Engineer: The target is an immunity protein 35 domain-containing protein from Bacteroides fragilis.

Target sequence: METKHLSAKEAMELAVQKREKELSLDVIMESIRERALNGFDYWMTFGVVTEKEEKFLRDNRYRISRFGNGCVQVYWKPKQA

Starting antibody Fv, numbered sequentially along each chain: VH: QVQLQQSGADLVRPGASVKLSCTASGFTFTDYHMHWVKQRPEQGLEWIGRIDPEDGATKYAPKFQDKATLTADTSSNTAYLQLSSLTSEDTAVYYCGRDNPFDSWGQGTTLTVSS VL: DIVMTQSQKLMSTSVGDRVSITCKASQIIRNMLAWYQQKPGQSPKPLIYLASNRHTGVPDRFTGSGSGTDFTLTINNVQSDDLADYFCLQDYQYPLTFGAGTKLELK

Structure prediction before any mutation:
Amino acid sequence: METKHLSAKEAMELAVQKREKELSLDVIMESIRERALNGFDYWMTFGVVTEKEEKFLRDNRYRISRFGNGCVQVYWKPKQA
Amino acid sequence: QVQLQQSGADLVRPGASVKLSCTASGFTFTDYHMHWVKQRPEQGLEWIGRIDPEDGATKYAPKFQDKATLTADTSSNTAYLQLSSLTSEDTAVYYCGRDNPFDSWGQGTTLTVSS
Amino acid sequence: DIVMTQSQKLMSTSVGDRVSITCKASQIIRNMLAWYQQKPGQSPKPLIYLASNRHTGVPDRFTGSGSGTDFTLTINNVQSDDLADYFCLQDYQYPLTFGAGTKLELK
Repeated sequence: METKHLSAKEAMELAVQKREKELSLDVIMESIRERALNGFDYWMTFGVVTEKEEKFLRDNRYRISRFGNGCVQVYWKPKQA
Repeated sequence: QVQLQQSGADLVRPGASVKLSCTASGFTFTDYHMHWVKQRPEQGLEWIGRIDPEDGATKYAPKFQDKATLTADTSSNTAYLQLSSLTSEDTAVYYCGRDNPFDSWGQGTTLTVSS
Repeated sequence: DIVMTQSQKLMSTSVGDRVSITCKASQIIRNMLAWYQQKPGQSPKPLIYLASNRHTGVPDRFTGSGSGTDFTLTINNVQSDDLADYFCLQDYQYPLTFGAGTKLELK
């Protein structure tokens, strides 16, 4: 976390000040971290997760669902067989 | 068409247990957490807990931890809420809801606990 | 537990008015706030997710705003069909918690 470009406090301030739209990878990863620390196994946004960011997440074993209402869900719980 | 169809109204005696059901259609059941909510006029809406149908993992509100048990049956696309040791405080309307959070709600089940 | 406070229990309004319903969280919840509408005898209906995003089919006269701890649902050009109870929900941390609701009625 200390090597990331954005602290948790800075990420919170960005969320408070702006509507979600195109998201940086740092914001995405910090949001996932906070959700995980709060006991959730997914994170949901109406912000834009780019194709490059989606590839990064899938390469790191995250699951991505895109919904018709513009919502994107990132899920880190392993799917059972 | 997303639908959550709940079981019908129930009248039960104090001390008994009851199992309420919520049957899902129109979406992949295992892709969404299912939530349960209690509603009483003077108490408003209270979140009971949620279940991940994929693996059965649950979270409960502390006040319902010894009262409620959530289960899911993926073969019938049905989530269940079991309430134990019923008292008059359990008289309420109970809703199921699909996570996102609660982007779809069941029609509600009225439970009456009466001696 | 995060307490969600809707300080207005009852609001009287007229058709065509602009109404603002408030919801305050007892701690920062970022934008993890939803709004719901419930009419007598019916299930709640989703209006707003993530503080400001309208659910499919919700008229644009409903707007959500705020972040952190202070949130507002604004209804512009109130219609008679908008007379209902309105409540907020936080999903920032478990347990999920609801506001007590605000009833909107015609005066």

All structures and effects here come from computer predictions rather than measurements.

Is the VH H33D/VL R30K design predicted to bind more strongly or more weakly than the starting one?

Analyst: Far more weakly. Originally, VH His33 in CDR-H1 hydrogen-bonds to target Asp41, and VL Arg30 in CDR-L1 forms a salt bridge with target Glu34. The variant has no reliable pose. An aspartate facing Asp41 could be repelled, but the two mutations' effects can't be separated.

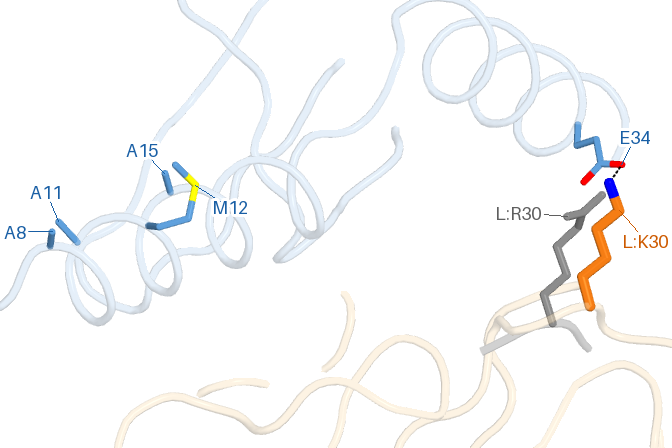
VL R30K near target Met12 and Glu34, with the old side chain gray, the new one orange and target residues blue, as in all close-ups. These views use one predicted model apiece and draw its polar contacts as dashes; a bond that most other predictions lack is treated as absent in the text.

Engineer: Does VH N100A, in CDR-H3, bring about stronger predicted binding?

Analyst: No, it weakens sharply. VH Asn100 rests against target Met44, and with alanine the binder can't be placed confidently. A lone methyl group may be too little to fill that space or support the loop's shape.

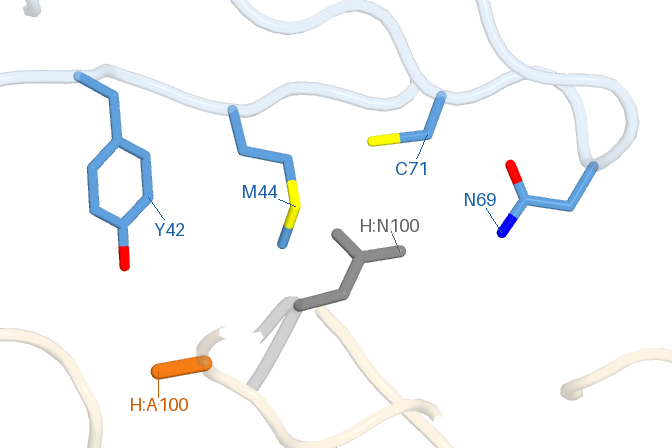
VH N100A laid onto the earlier pose, with target Tyr42, Met44, Asn69 and Cys71.

Engineer: Is VH H33F/VL N53Y bad news for predicted binding?

Analyst: Yes, it suffers badly, and again no dependable pose emerges. Phenylalanine can't reproduce VH His33's hydrogen bond to target Asp41, while tyrosine adds bulk where VL Asn53, in CDR-L2, meets target Phe46. Either could be responsible.

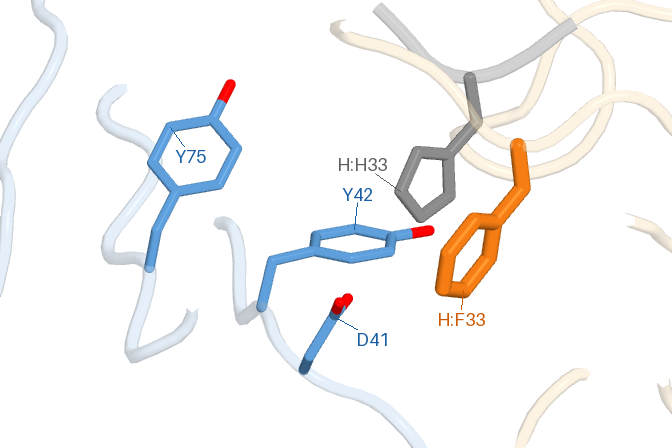
VH H33F with target Asp41, Tyr42 and Tyr75.

Engineer: How should VH D55Q/VL T56Q be ranked against the working design, still the starting one?

Analyst: Level with it in predicted binding. VH Asp55 in CDR-H2 pairs with target Lys77 and lies against Gln80, whereas glutamine only grazes Lys77. VL position 56 in CDR-L2 makes no lasting contact either way. A new salt bridge from VL Asp91 to target Arg35 may compensate. Neither mutation is kept.

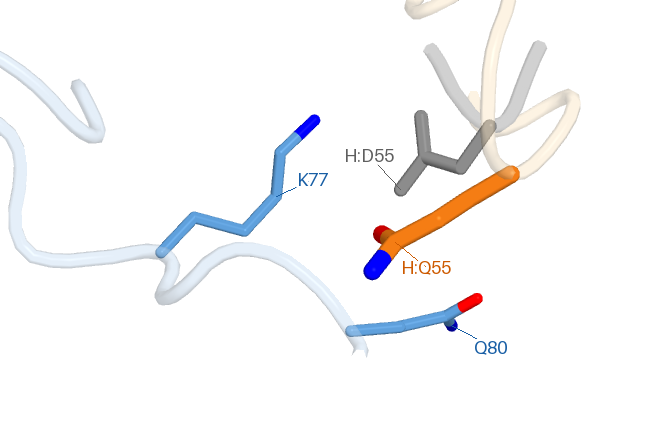
VH D55Q with target Lys77 and Gln80.

Engineer: Does VH N100P/VL H55D give better predicted affinity?

Analyst: Yes, and this becomes the working design. VH Pro100 preserves the packing on target Met44, and its ring may stiffen CDR-H3. In CDR-L2, VL His55 has no stable contact, but aspartate hydrogen-bonds to target Asn69. VL Gln93 loses its contact with target Asn38. The gain belongs to the pair.

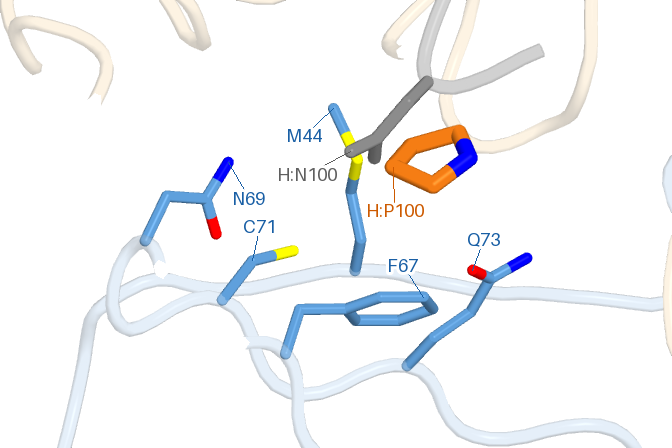
VH N100P with target Met44, Phe67, Asn69, Cys71 and Gln73.

Engineer: Is VH P101M/VL R30Y a stronger or weaker binder in the predictions?

Analyst: Weaker. In CDR-H3, VH Met101 packs against target Met44, which proline only brushes. But VL Tyr30 gives up arginine's salt bridge to target Glu34 and lies against Lys9, Met12 and Glu13, while VL Asn31 picks up target Val16. The new packing may not repay the lost charge pair or loop rigidity.

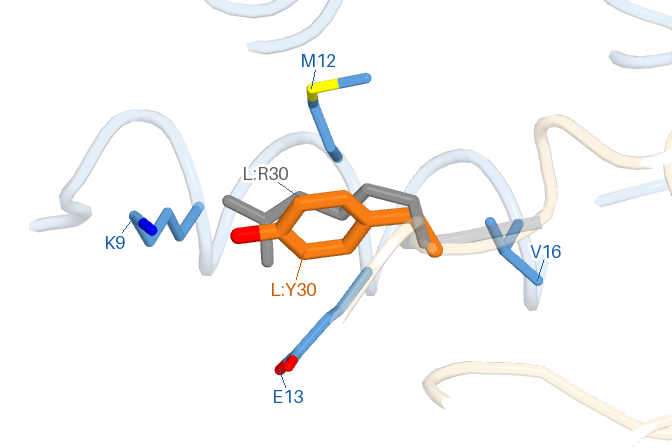
VL R30Y with target Lys9, Met12, Glu13 and Val16, the old binder laid onto the new pose.

Engineer: Does VH F29D, in CDR-H1, strengthen predicted binding?

Analyst: Yes, and it joins the working design. VH Phe29 makes no consistent target contact, whereas aspartate hydrogen-bonds to target Ser65, and nearby VH Asp31 gains packing on target Tyr75. Phenylalanine here usually points into the antibody, so replacing it may let the loop settle differently.

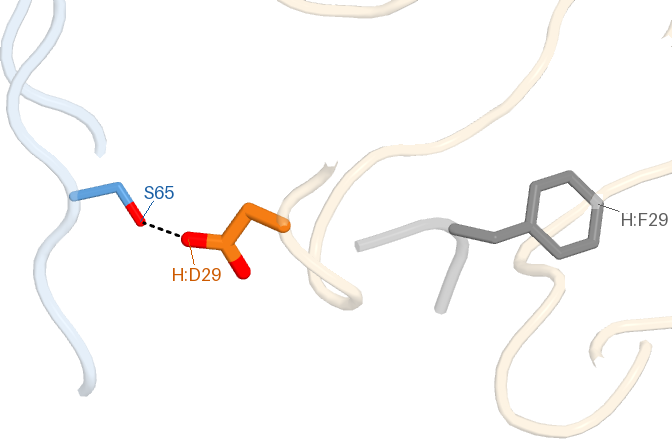
VH F29D with target Ser65, the old binder laid onto the new pose.

Engineer: Is VH D52S/VL Y94R bad news for the modelled interaction?

Analyst: Yes, very bad. VH Asp52 in CDR-H2 sits near the like charge of target Asp41, but also hydrogen-bonds to Tyr75 and forms a salt bridge with Lys77. Serine retains only a hydrogen bond to Lys77. In CDR-L3, VL Arg94 packs against target Phe40 as tyrosine does and adds a bond to the Gly39 backbone. VH Thr30 loses its hydrogen bond to target Lys79. Losing either the acid or the aromatic ring could be costly.

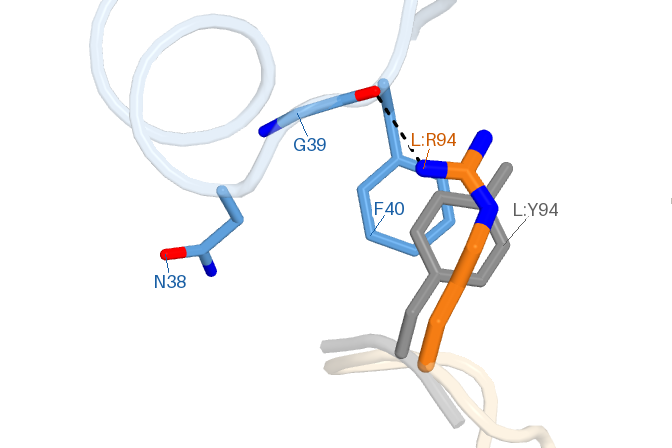
VL Y94R with target Asn38, Gly39 and Phe40.

Engineer: Where does VL Y94V alone rank in predicted binding?

Analyst: Far below the working design. Tyrosine lies against target Phe40, but valine scarcely reaches it or Asn38. VH Arg50 gains a bond to the target's Gly39 backbone, while VH Thr30 again lets go of Lys79. This single mutation suggests that the broad ring matters.

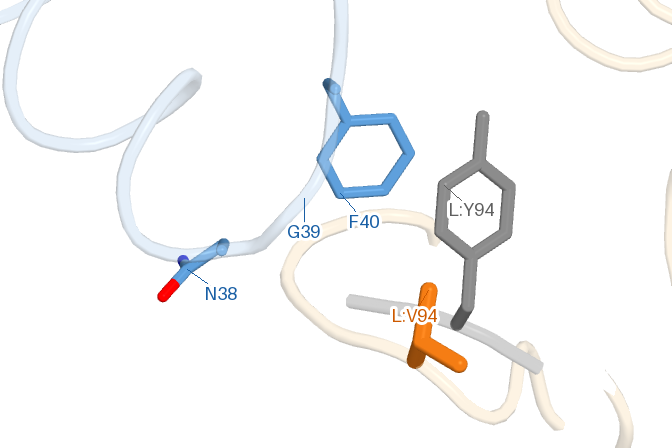
VL Y94V with target Asn38, Gly39 and Phe40.

Engineer: Does VH D29T/VL N53M improve the computed affinity?

Analyst: No, it is much poorer. VL Met53 meets target Phe46 just as asparagine does, but VH Thr29 drops the bond to target Ser65. VH Thr30 loses target Lys79, and VH Asp31 loses target Arg63 and Tyr75. Arg63 pairs with VH Asp52 and Glu54 instead, and Tyr75 meets VH His33. That reshuffle suggests Asp29 helps position CDR-H1, though methionine may share the blame.

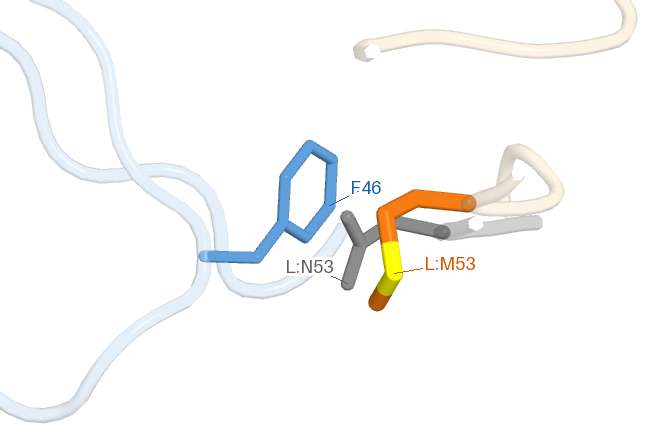
VL N53M with target Phe46.

Engineer: Is VH D55M/VL Y94I predicted to be stronger or weaker?

Analyst: Weaker. VH Met55 trades the salt bridge with target Lys77 for glancing contact with Pro78 and Gln80, and VH Thr30's bond to target Lys79 goes. VL Ile94 still packs against target Phe40. Since the earlier design containing VH D55Q holds level, the missing tyrosine ring is a plausible cause.

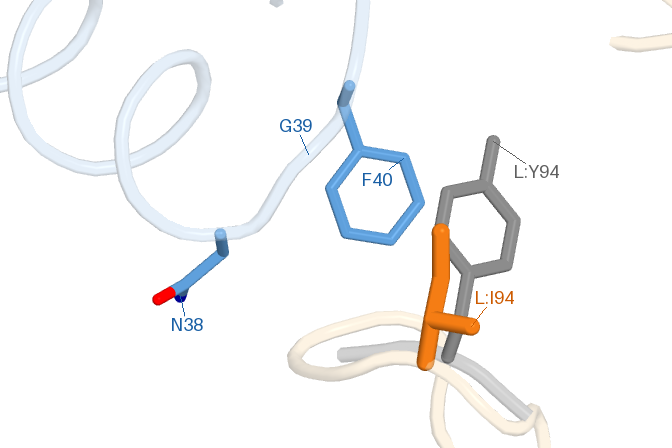
VL Y94I with target Asn38, Gly39 and Phe40.

Engineer: Does VL T56Q by itself bring stronger predicted binding?

Analyst: No, it matches the working design and isn't kept. Threonine and glutamine both just skim target Gly68 and Asn69, so a longer polar side chain seems to add little at this edge.

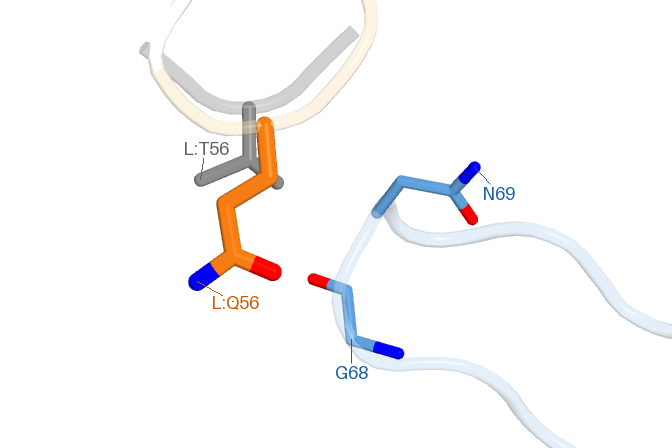
VL T56Q with target Gly68 and Asn69.

Engineer: Is VL Y92K, in CDR-L3, bad news for predicted binding?

Analyst: No, it's neutral, and the working design stays. VL Tyr92 packs against and hydrogen-bonds to target Glu34, and its backbone bonds to Asn38. Lysine touches that region only lightly. New packing may compensate: VH Asp52 on target Lys77, VH Pro100 on Gln73, and VL Met32 on Arg35.

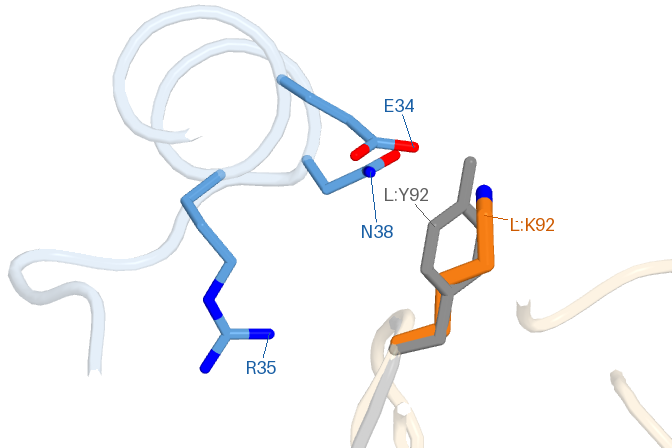
VL Y92K with target Glu34, Arg35 and Asn38.

Engineer: How does VL M32S/D55P rank?

Analyst: Level in predicted binding, so it isn't adopted. In CDR-L1, VL Ser32 loses methionine's faint contact with target Arg35. VL Pro55 packs against target Asn69 instead of hydrogen-bonding, while VH Asp103 and the VL Thr56 backbone take up bonds to that residue. VH Pro100 gains target Phe67, but VH Thr30 loses Lys79 and VL Leu50 loses Phe46. The exchanges appear to balance.

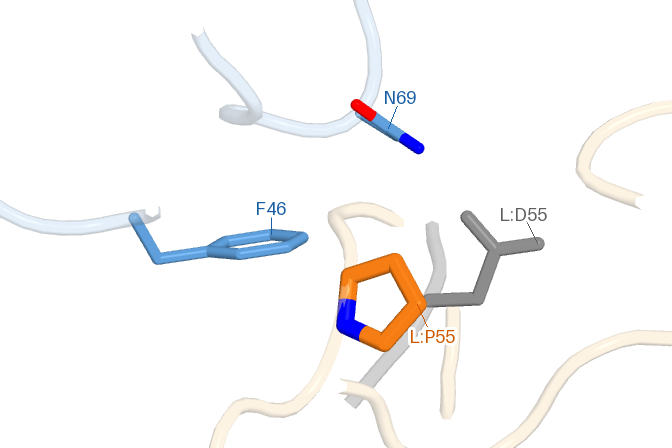
VL D55P with target Phe46 and Asn69.

Engineer: Does VH E54D/F102P give better predicted affinity?

Analyst: Yes, and both enter the working design. In CDR-H2, VH Glu54 hardly contacts target Lys79 and Gln80, whereas the shorter aspartate nestles against Gln80 and hydrogen-bonds to its backbone. In CDR-H3, VH Phe102 has no persistent contact, but proline packs against target Phe67, and VH Pro100 shifts from target Met44 to Gln73. Three consecutive prolines may hold the loop in a suitable shape, though either mutation could drive the gain.

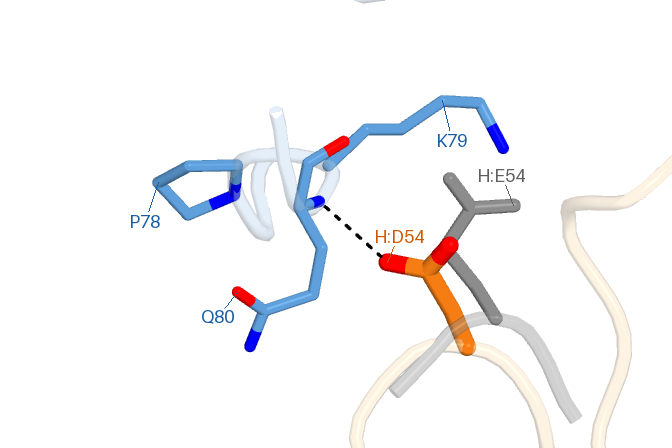
VH E54D with target Pro78, Lys79 and Gln80.

Engineer: Is VH D54Y stronger or weaker in the predictions?

Analyst: Neither, so aspartate stays. Tyrosine keeps the hydrogen bond to the target's Gln80 backbone and leans on Lys79 instead of Gln80. VH Arg50 loses its salt bridge to target Asp41, and VH Asp55 its packing on Gln80. A negative charge seems optional at position 54.

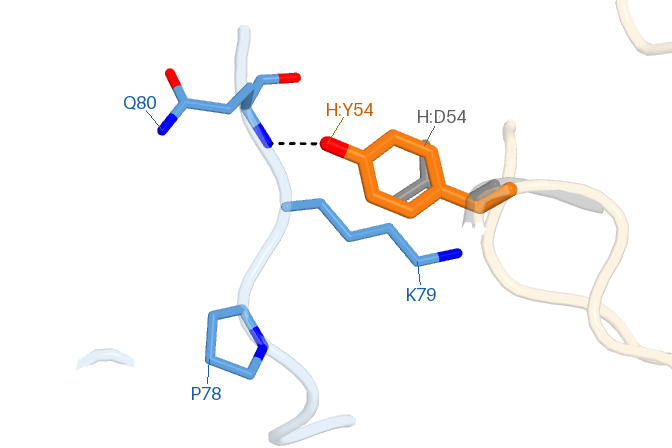
VH D54Y with target Pro78, Lys79 and Gln80.

Engineer: Does VH P101E/VL Y49D strengthen the computed binding?

Analyst: No, it weakens. VH Pro101 now packs against target Met44, and framework VL Tyr49 against target Phe46. VH Glu101 hydrogen-bonds to target Asn69 instead, while VL Asp55 loses its own bond there, and VL Asp49 only grazes Met44. Two acids probably make a poor cover for this hydrophobic patch.

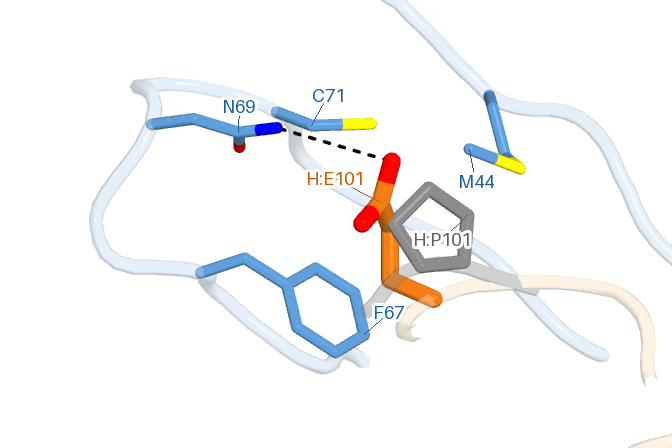
VH P101E with target Met44, Phe67, Asn69 and Cys71.

Engineer: Is VH D31K/VL N53Y bad news for predicted binding?

Analyst: Yes, it suffers. VH Asp31 in CDR-H1 forms salt bridges with target Arg63 and Lys79 and a backbone hydrogen bond to Tyr75. Lysine keeps only the packing on Tyr75 and brings positive charge near Lys77. VH Thr30 gains target Phe67, but VH Arg50 loses Asp41 and VH Asp54 loses Gln80. VL Tyr53 still meets target Phe46, so the charge reversal is the likelier cause.

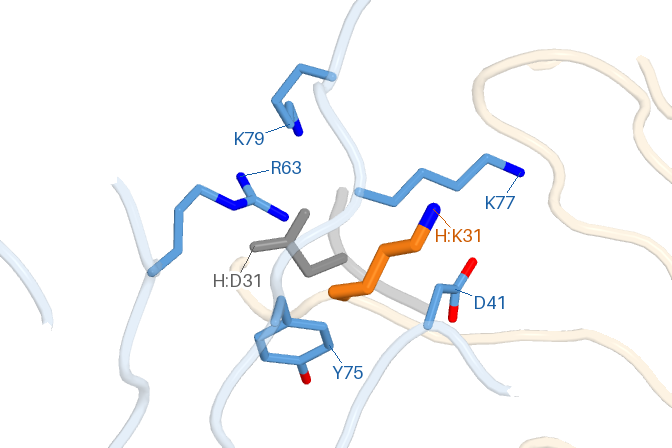
VH D31K with target Asp41, Arg63, Tyr75, Lys77 and Lys79.

Engineer: Which design comes out best overall?

Analyst: The one carrying VH F29D/E54D/N100P/F102P and VL H55D. Its predicted binding is far better than the starting design's, with moderate confidence in the interface.

Its sequence: VH: QVQLQQSGADLVRPGASVKLSCTASGFTDTDYHMHWVKQRPEQGLEWIGRIDPDDGATKYAPKFQDKATLTADTSSNTAYLQLSSLTSEDTAVYYCGRDPPPDSWGQGTTLTVSS VL: DIVMTQSQKLMSTSVGDRVSITCKASQIIRNMLAWYQQKPGQSPKPLIYLASNRDTGVPDRFTGSGSGTDFTLTINNVQSDDLADYFCLQDYQYPLTFGAGTKLELK

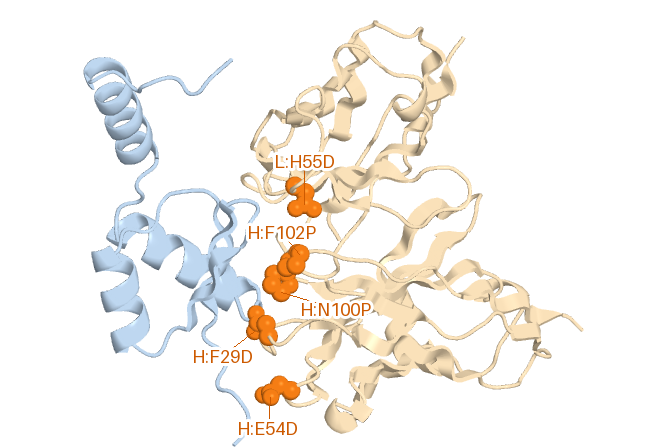
The whole final complex, with the target pale blue, the binder pale orange and side chains that differ from the start as orange spheres.

Engineer: What does this target want from a binder?

Analyst: The predictions favor acids facing the target's basic Arg63, Lys77 and Lys79, especially at VH 31 and 52, with more latitude at VH 54 and 55. They also favor VH Asp29, perhaps for loop shape, since its Ser65 bond isn't among the final contacts. The target's acids suit VH His33 and Arg50 at Asp41, and VL Arg30 at Glu34.

Nonpolar side chains suit the remaining surface: prolines at VH 100 to 102 against target Gln73, Met44 and Phe67, VL Tyr49 and Leu50 around Phe46, and VL Tyr94 with Leu96 on Phe40. VL Asp55 offers a hydrogen bond to target Asn69, though that bond appears replaceable, and VL 56 and 92 tolerate the changes tried.

The clearest things to avoid are alanine at VH 100 and valine in place of the ring at VL 94. On the evidence of paired mutations, the predictions also disfavor replacing VH His33 or VL Arg30, putting positive charge at VH 31, and placing acids against target Met44 and Phe46.